Tuning a nanobody against (S)-norcoclaurine synthase

Our target is (S)-norcoclaurine synthase from Asteroideae: MFGSLSEEVEVKVSADKAWQLYGTIKLGEIAAKHTLEHIDVIEGDGGVGTIIKVTFKPGSRVSYCKEKFTMIDNDKMVREVEIIEGGYLDFGFTLYRIRIEVKDNPNDETGSSCVVKMTIEYEVKEEAADNTSLATIEPFVVLMKFANEHLLSST

Our starting nanobody, numbered sequentially along its chain: DVQLVESGGGLVQAGGSLGLSCAASGTISSINLMGWYRQAPGKQREMVATSVLGDITKYADSAKGRFTISRDNAKNTVYLQMNSLKPEDTAVYYCNYAEFEYEMLQGEYWGQGTQVTVSS

Predicted starting complex, target first:
Amino acid sequence: MFGSLSEEVEVKVSADKAWQLYGTIKLGEIAAKHTLEHIDVIEGDGGVGTIIKVTFKPGSRVSYCKEKFTMIDNDKMVREVEIIEGGYLDFGFTLYRIRIEVKDNPNDETGSSCVVKMTIEYEVKEEAADNTSLATIEPFVVLMKFANEHLLSST
Amino acid sequence: DVQLVESGGGLVQAGGSLGLSCAASGTISSINLMGWYRQAPGKQREMVATSVLGDITKYADSAKGRFTISRDNAKNTVYLQMNSLKPEDTAVYYCNYAEFEYEMLQGEYWGQGTQVTVSS
């Protein structure tokens, strides 16, 4: 079973400024500050092929997952990250991909704002279809809230 | 565990207004969603409005412009102000609480439901 969920948020910073956060491992530092225990770089330097280990807070459904940076397009301001170990893969998911996009704001001709879109794409085994509800966009809406607060507070 | 206590349902005439409230108690996560769903007889439960962290709100198309969700984080209480009510808003309204860990739903809780009846 394939599913996809997304959310968009307008940010009052330039697309270039937003991409410096959303397009890099620095977004993981925001997540580690607010929503998880910590993140370690296992392999790579933040480019394609980078593997991070995400450690969840005690008492969570899972203790960790590993995520791989599978695509980064700095010209289009799009990147993708996939879970390769643990996390959703322990609940009958065969695919879990996060896509992060920064786009110019079509309603702002000055270039002083942009739109950030986060998408999750997933595939779940038929026998695990009841676990589909574990996948939700709301944690990424929360991540965007904190990331955007960081962008607006820095100069 | 989280317990939800709903109140504010009742009978109201078309065009009228009604306010719902739902208080959450127990072990409350710092990152959570509270919201309202409804279920009319013979229909599936549907989202009406949700609030993440008290700041980020979403509305079903049928609720936009008529309903307002708000939240008091100090009381862990969510409110639904329903204006310009129509007979098709008649349903059992359920409070929902969901909590997350990074990217995964960690827990989800539901109230007992409160009846809203809109007479024509």
């Amino acid at each position: 079973m394939f599913g996809s969920l997304s959310e968009e948020v307008e940010v009052k910073v330039s697309a270039d400024k937003a991409w410096q956060l959303y397009g890099t491992i620095k977004l993981g530092e925001i997540a580690a500050k607010h929503t998880l225990e910590h993140i370690d770089v296992i392999e790579g330097d933040g480019g394609v092929g980078t593997i991070i280990k995400v450690t969840f807070k005690p008492g969570s459904r899972v203790s960790y997952c590993k995520e791989k940076f599978t695509m980064i397009d700095n010209d289009k301001m799009v990147r993708e990250v996939e879970i390769i170990e643990g996390g959703y893969l322990d609940f009958g998911f065969t695919l879990y991909r996060i896509r992060i996009e920064v786009k110019d704001n079509p309603n702002d001709e000055t270039g002083s704002s942009c739109v950030v879109k986060m998408t999750i794409e997933y595939e779940v085994k038929e026998e695990a279809a009841d676990n589909t509800s574990l996948a939700t966009i709301e944690p990424f809406v929360v991540l965007m809230k904190f990331a955007n607060e960081h962008l607006l507070s820095s100069t | 565990d989280v317990q939800l206590v709903e109140s504010g349902g009742g009978l109201v005439q078309a065009g009228g207004s009604l306010g719902l409230s739902c208080a959450a108690s127990g072990t409350i996560s710092s990152i959570n969603l509270m919201g309202w769903y409804r279920q009319a007889p013979g229909k599936q439960r549907e989202m009406v409005a949700t609030s993440v962290l008290g700041d980020i709100t979403k509305y079903a198309d049928s609720a936009k412009g008529r309903f307002t969700i708000s939240r008091d984080n100090a009381k862990n209480t969510v409110y639904l102000q329903m204006n310009s009510l129509k007979p098709e808003d008649t349903a059992v309204y359920y409070c929902n609480y969901a909590e997350f860990e990074y990217e995964m739903l960690q827990g989800e809780y539901w109230g007992q439901g409160t009846q809203v009846t809109v007479s024509s």

The structures and binding effects we discuss are computed, and only experiments could confirm them.

In the first round, L53Y+E101S+Q106E may render the binder more potent than its starting parent. In CDR2, tyrosine stays against target K145 and F146 but leaves V142. In CDR3, S101 keeps only target F56, giving up a hydrogen bond to K57's backbone. E106 now packs against target R61, whose positive charge plausibly suits it. We carry all three forward.

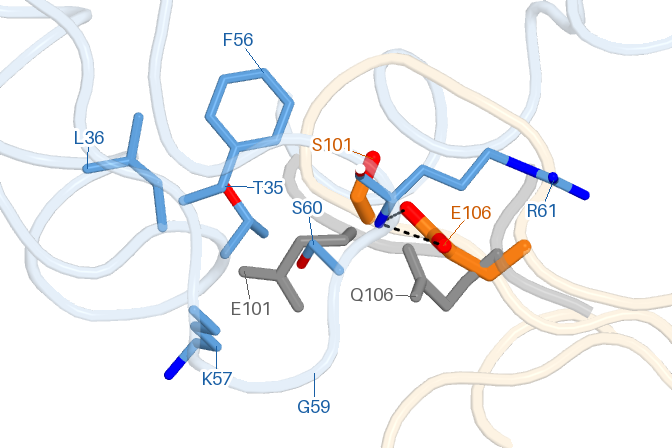
E101S and Q106E near target F56, K57, S60 and R61, with old side chains gray, new ones orange and target residues blue. Only one of the repeated predictions is pictured each time, with dashes for its possible hydrogen bonds; only those that persist from model to model count as bonds in the text.

Once K58S+S101Y+Y102W is made, the binder is predicted to grip far more loosely than the parent. It has no reliable placement, so we reason from the old contacts. Serine cannot replace the lysine's salt bridges to target E7 and E138, and tryptophan may crowd the site by target A31, T35, L36 and V54.

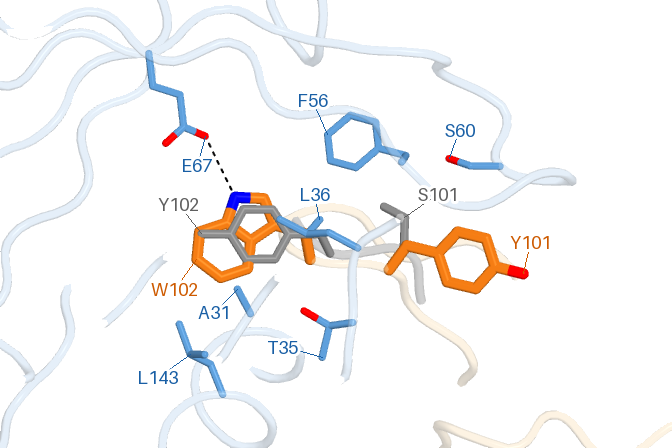
Y102W and S101Y near target A31, T35, L36 and F56.

Our model estimates that L33K+L105D+E106D sharply diminishes binding, leaving the pose uncertain. In CDR1, lysine might have paired with target E138, which L33 touches. But aspartate puts charge beside the target's hydrophobic L134 and shortens the side chain lying against R61.

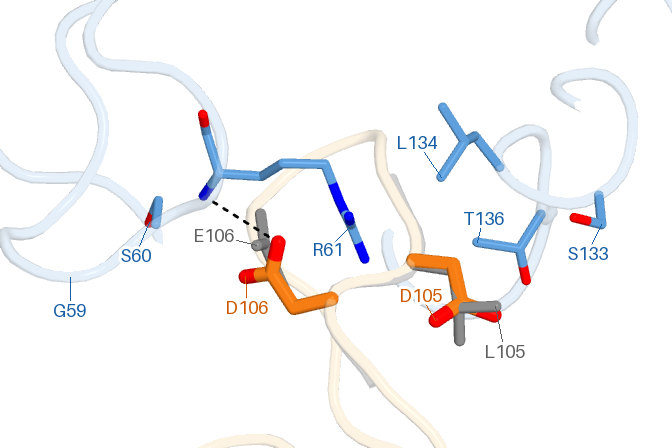
L105D and E106D near target S60, R61 and L134.

L33R+Y53E+L105T is expected to make the binder less potent than the parent. R33 gains a salt bridge to target E138, and T105 preserves the backbone hydrogen bonds to target R61 and L134. E53, however, trades aromatic packing on target K145 and F146 for contact with V142, which may outweigh the new bridge.

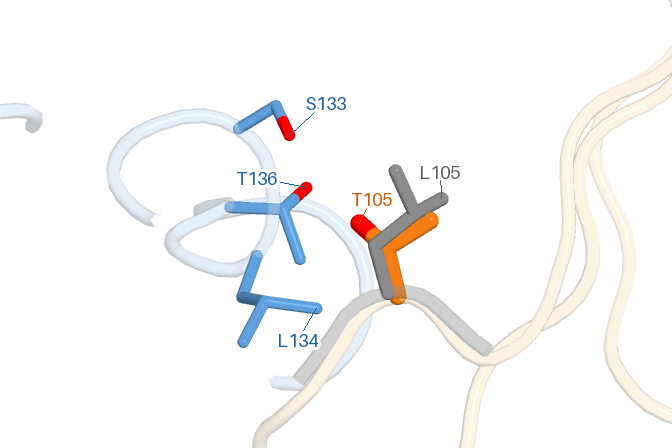
L105T beside target S133, L134 and T136.

With L33G+V52T+Y102E, the predicted grip is much looser, and no pose is convincing. Glycine removes the side chain resting on target E138, while V52 only grazed the target. I suspect the charge at binder position 102, where a ring lay against nonpolar target L36 and V54.

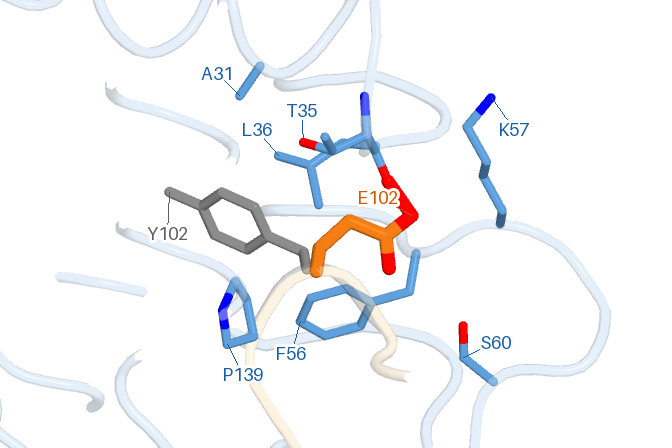
Y102E near target A31, T35, L36 and F56.

For V52I+D55E+F100Q, we estimate a large drop in binding, with no trustworthy placement. D55E keeps the charge that pairs with target K145 but lengthens an acid already near E149. Glutamine removes the ring lying on target T136, E138 and P139, perhaps the greater cost.

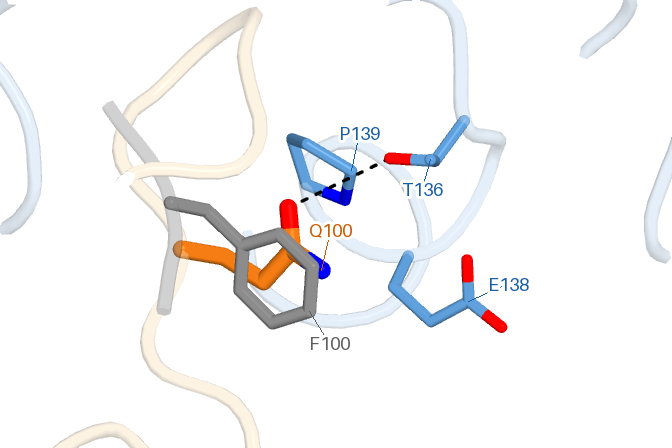
F100Q beside target T136, E138 and P139.

I56E+E103R may render the binder far less potent, and its pose is unresolved. Binder E103 sits near target E67, so reversing its charge sounds attractive. Yet it also touches target F56 and F140, which may accommodate arginine poorly. Meanwhile, glutamate replaces a hydrophobic contact with target V141.

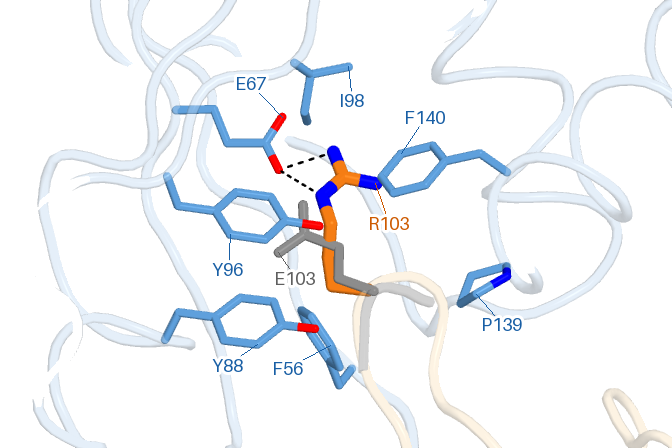
E103R among target F56, E67, Y88 and F140.

Once Y53L+E103A+L105Q is made, the binder should, by prediction, hold more loosely than the parent. Alanine removes the like charge near target E67 but loses F56, and L53 loses target K145. Q105 keeps the leucine's contacts. Lost packing may cost more than charge relief returns.

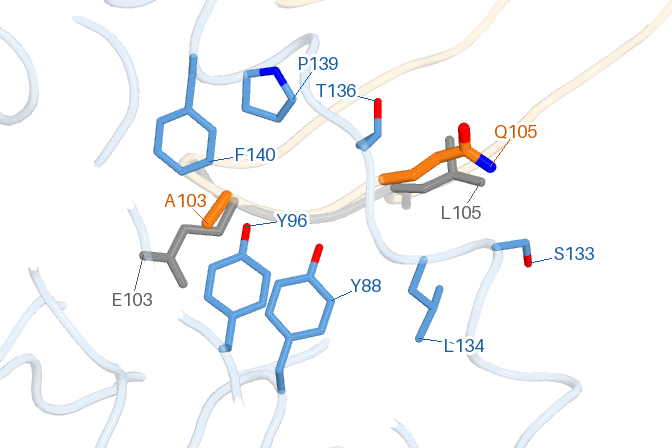
E103A and L105Q near target Y88, L134 and F140.

Our model estimates that Y102V+M104H greatly weakens binding, and it cannot settle on a pose. Valine probably lacks the tyrosine's reach across target A31, T35, L36 and V54. Histidine puts a rigid, polar ring where flexible methionine fitted against target R61 and Y88.

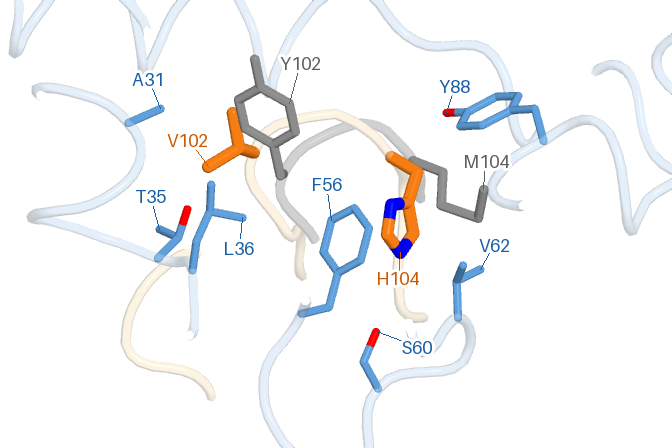
Y102V and M104H near target T35, L36, F56 and Y88.

L33I+M104I+L105F is predicted to leave the binder less potent than the parent. I33 adds target V142, and I104 adds target F56 and V62. But F105 loses both packing and the backbone hydrogen bond with target L134, though its backbone gains one to Y88. That lost anchor may matter more than the added packing.

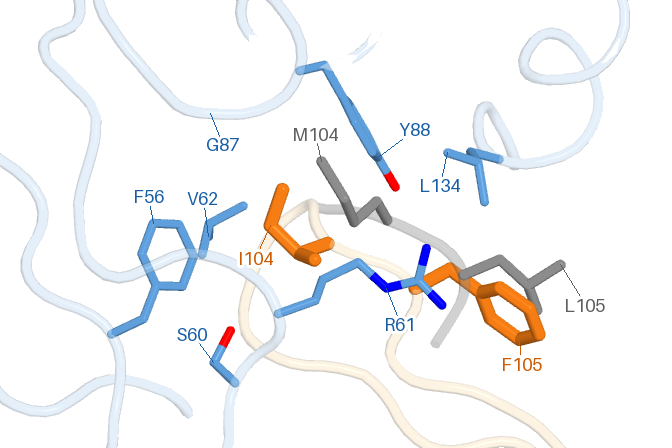
M104I and L105F near target R61, V62, Y88 and L134.

With I31F+I56P+L105K, the computed grip is looser than the parent's. In CDR1, F31 additionally reaches target P139. Proline, though, leaves target V141 and only brushes K145, and K105 loses the backbone hydrogen bond to target R61. Either loss could be responsible.

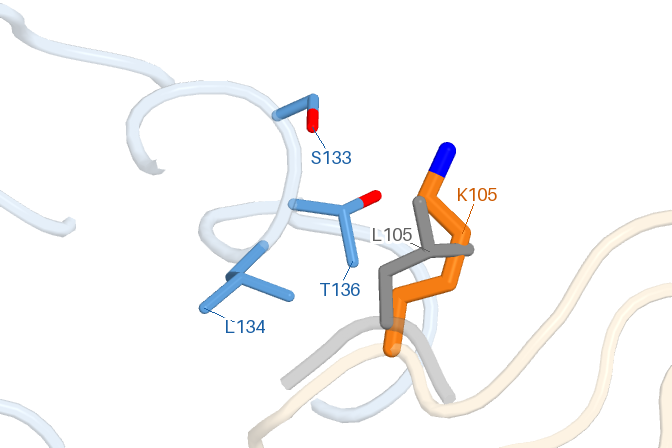
L105K beside target S133, L134 and T136.

For V52I+K58R+E103L, our model estimates a boost in binding. I52 now sits against target E138 and V142, and R58 preserves the salt bridges to target E7 and E138. L103 removes the like charge near target E67 and nestles among F56, I83, Y88, Y96 and F140, while binder Y102 gains a hydrogen bond to E67. This largely aromatic pocket seems to suit leucine, although the three replacements share the credit. This becomes the parent.

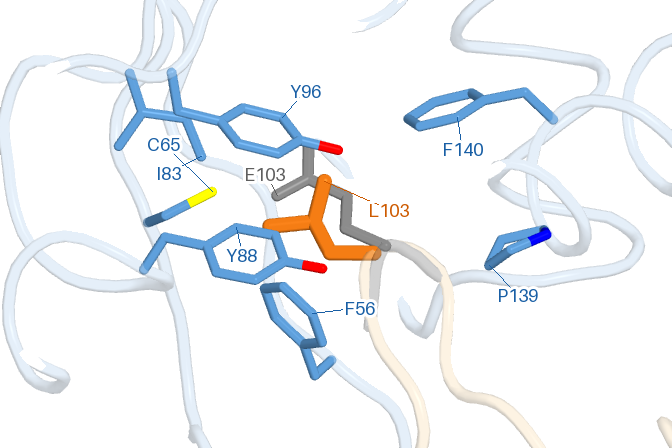
E103L among target F56, I83, Y88, Y96 and F140.

Y102F+L103M+E106A may render the binder much less potent than the new parent, with no dependable pose. Phenylalanine lacks the hydroxyl for bonding to target E67, and methionine reshapes the fit in the pocket. Alanine removes the salt bridge to target R61 and the hydrogen bond to S60 that E106 makes in this parent.

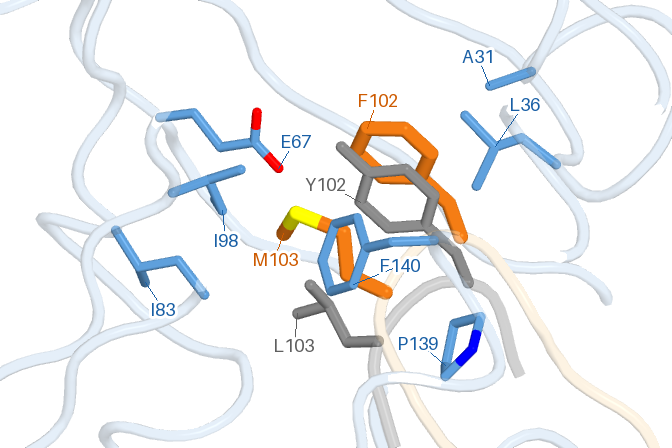
L103M and Y102F near target L36, E67, I83 and F140.

Once S101N+Y102P+L103V is made, we predict a looser grip. N101 trades packing on target F56 for a hydrogen bond to S60. Proline loses target A31, E67 and F140, and valine no longer reaches target I83, Y96 or F140. The smaller side chains appear to underfill the site.

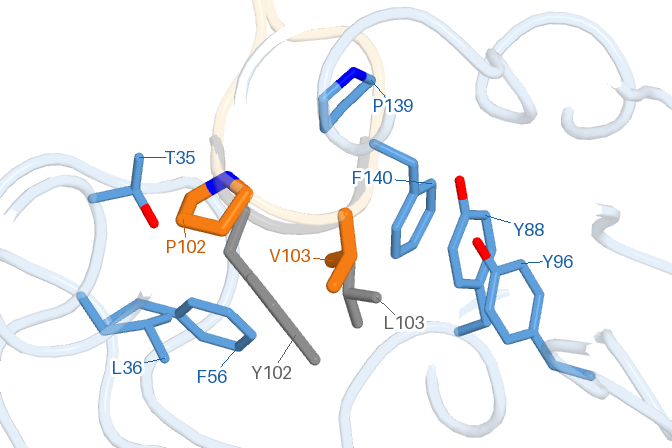
L103V and Y102P near target L36, F56, Y88 and F140.

Our model estimates that I56T+F100Y+L103M diminishes binding greatly. Y100 hydrogen-bonds to target T136, but T56 scarcely meets target V141 and K145, and M103 loses target F56. Binder I31 also leaves target T35 and V142. These losses suggest the direction of the change but hardly explain its size.

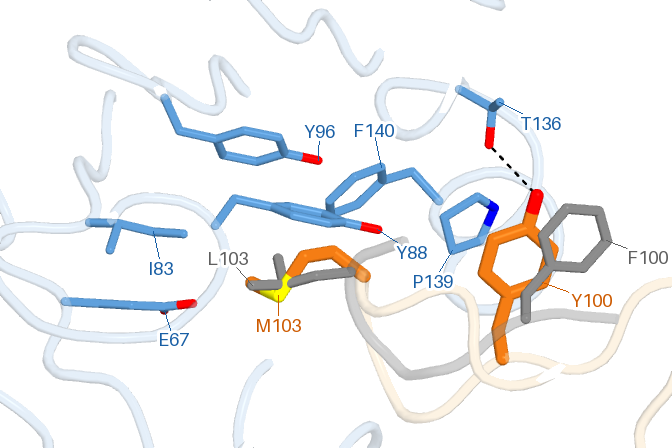
L103M and F100Y near target I83, Y88, T136 and P139.

D55Y+S101D+L103M is expected to make the binder less potent. Y55 packs on target V9, M144 and K145 and hydrogen-bonds to N148, but gives up the K145 salt bridge. D101 adds target S60, and M103 exchanges target F140 for C65. The new contacts may not repay the lost charge pair.

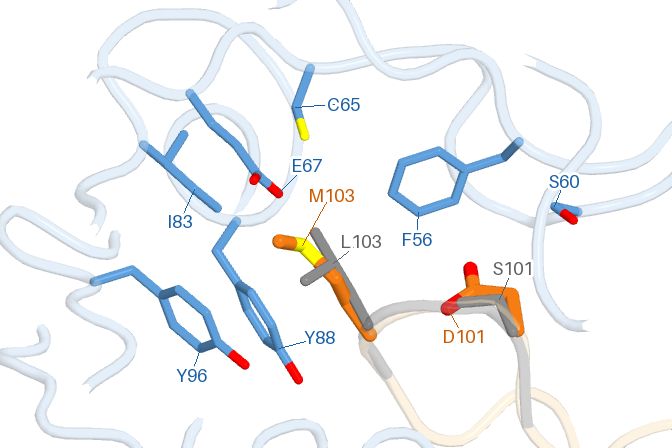
L103M and S101D near target F56, S60, C65 and Y88.

With I31L+L105S, the binder is predicted to grip more tightly than the parent. L31 keeps target T35 but loses V142, which binder F100 picks up. Serine retains contact with target L134 and the backbone hydrogen bonds to R61 and L134. The contacts do not clearly explain the gain. We keep both replacements.

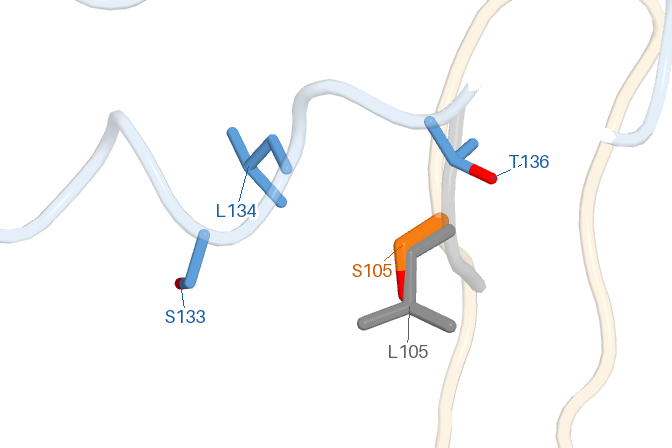
L105S beside target S133, L134 and T136.

That gives us our best design, with a confidently modelled interface and far better predicted binding than the start. It carries I31L+V52I+L53Y+K58R+E101S+E103L+L105S+Q106E.

Its sequence is: DVQLVESGGGLVQAGGSLGLSCAASGTISSLNLMGWYRQAPGKQREMVATSIYGDITRYADSAKGRFTISRDNAKNTVYLQMNSLKPEDTAVYYCNYAEFSYLMSEGEYWGQGTQVTVSS

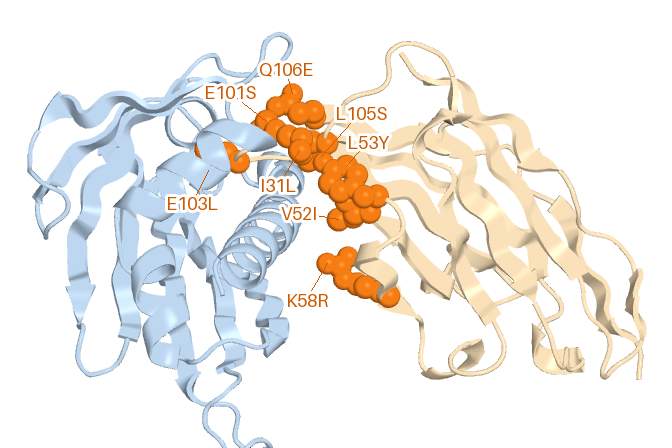
The final complex, with the target pale blue, the binder pale orange and side chains that differ from the start as orange spheres.

So what does this target want? Replacements always came in groups, so each preference is an inference. The predictions favor a CDR3 with phenylalanine at 100 against target P139, tyrosine at 102 packing by target L36 and bonding to E67, and leucine at 103 among target F56, I83, Y88 and Y96. Methionine at 104 lies against target Y88 and F91, and glutamate at 106 against R61. At binder position 105, the backbone bonds to target R61 and L134 appear worth preserving, and a small serine suffices.

Along the target helix spanning E138 to F146, the predictions favor aliphatic side chains at binder positions 33, 52 and 56, and tyrosine at 53. They also favor two charge pairings: binder D55 with target K145, and binder R58 with target E7 and E138.

They argue against replacing binder Y102, putting charge or a smaller side chain at 103, shortening E106, or giving up the isoleucine at 56. Above all, they caution against trading established packing and backbone hydrogen bonds for new contacts elsewhere.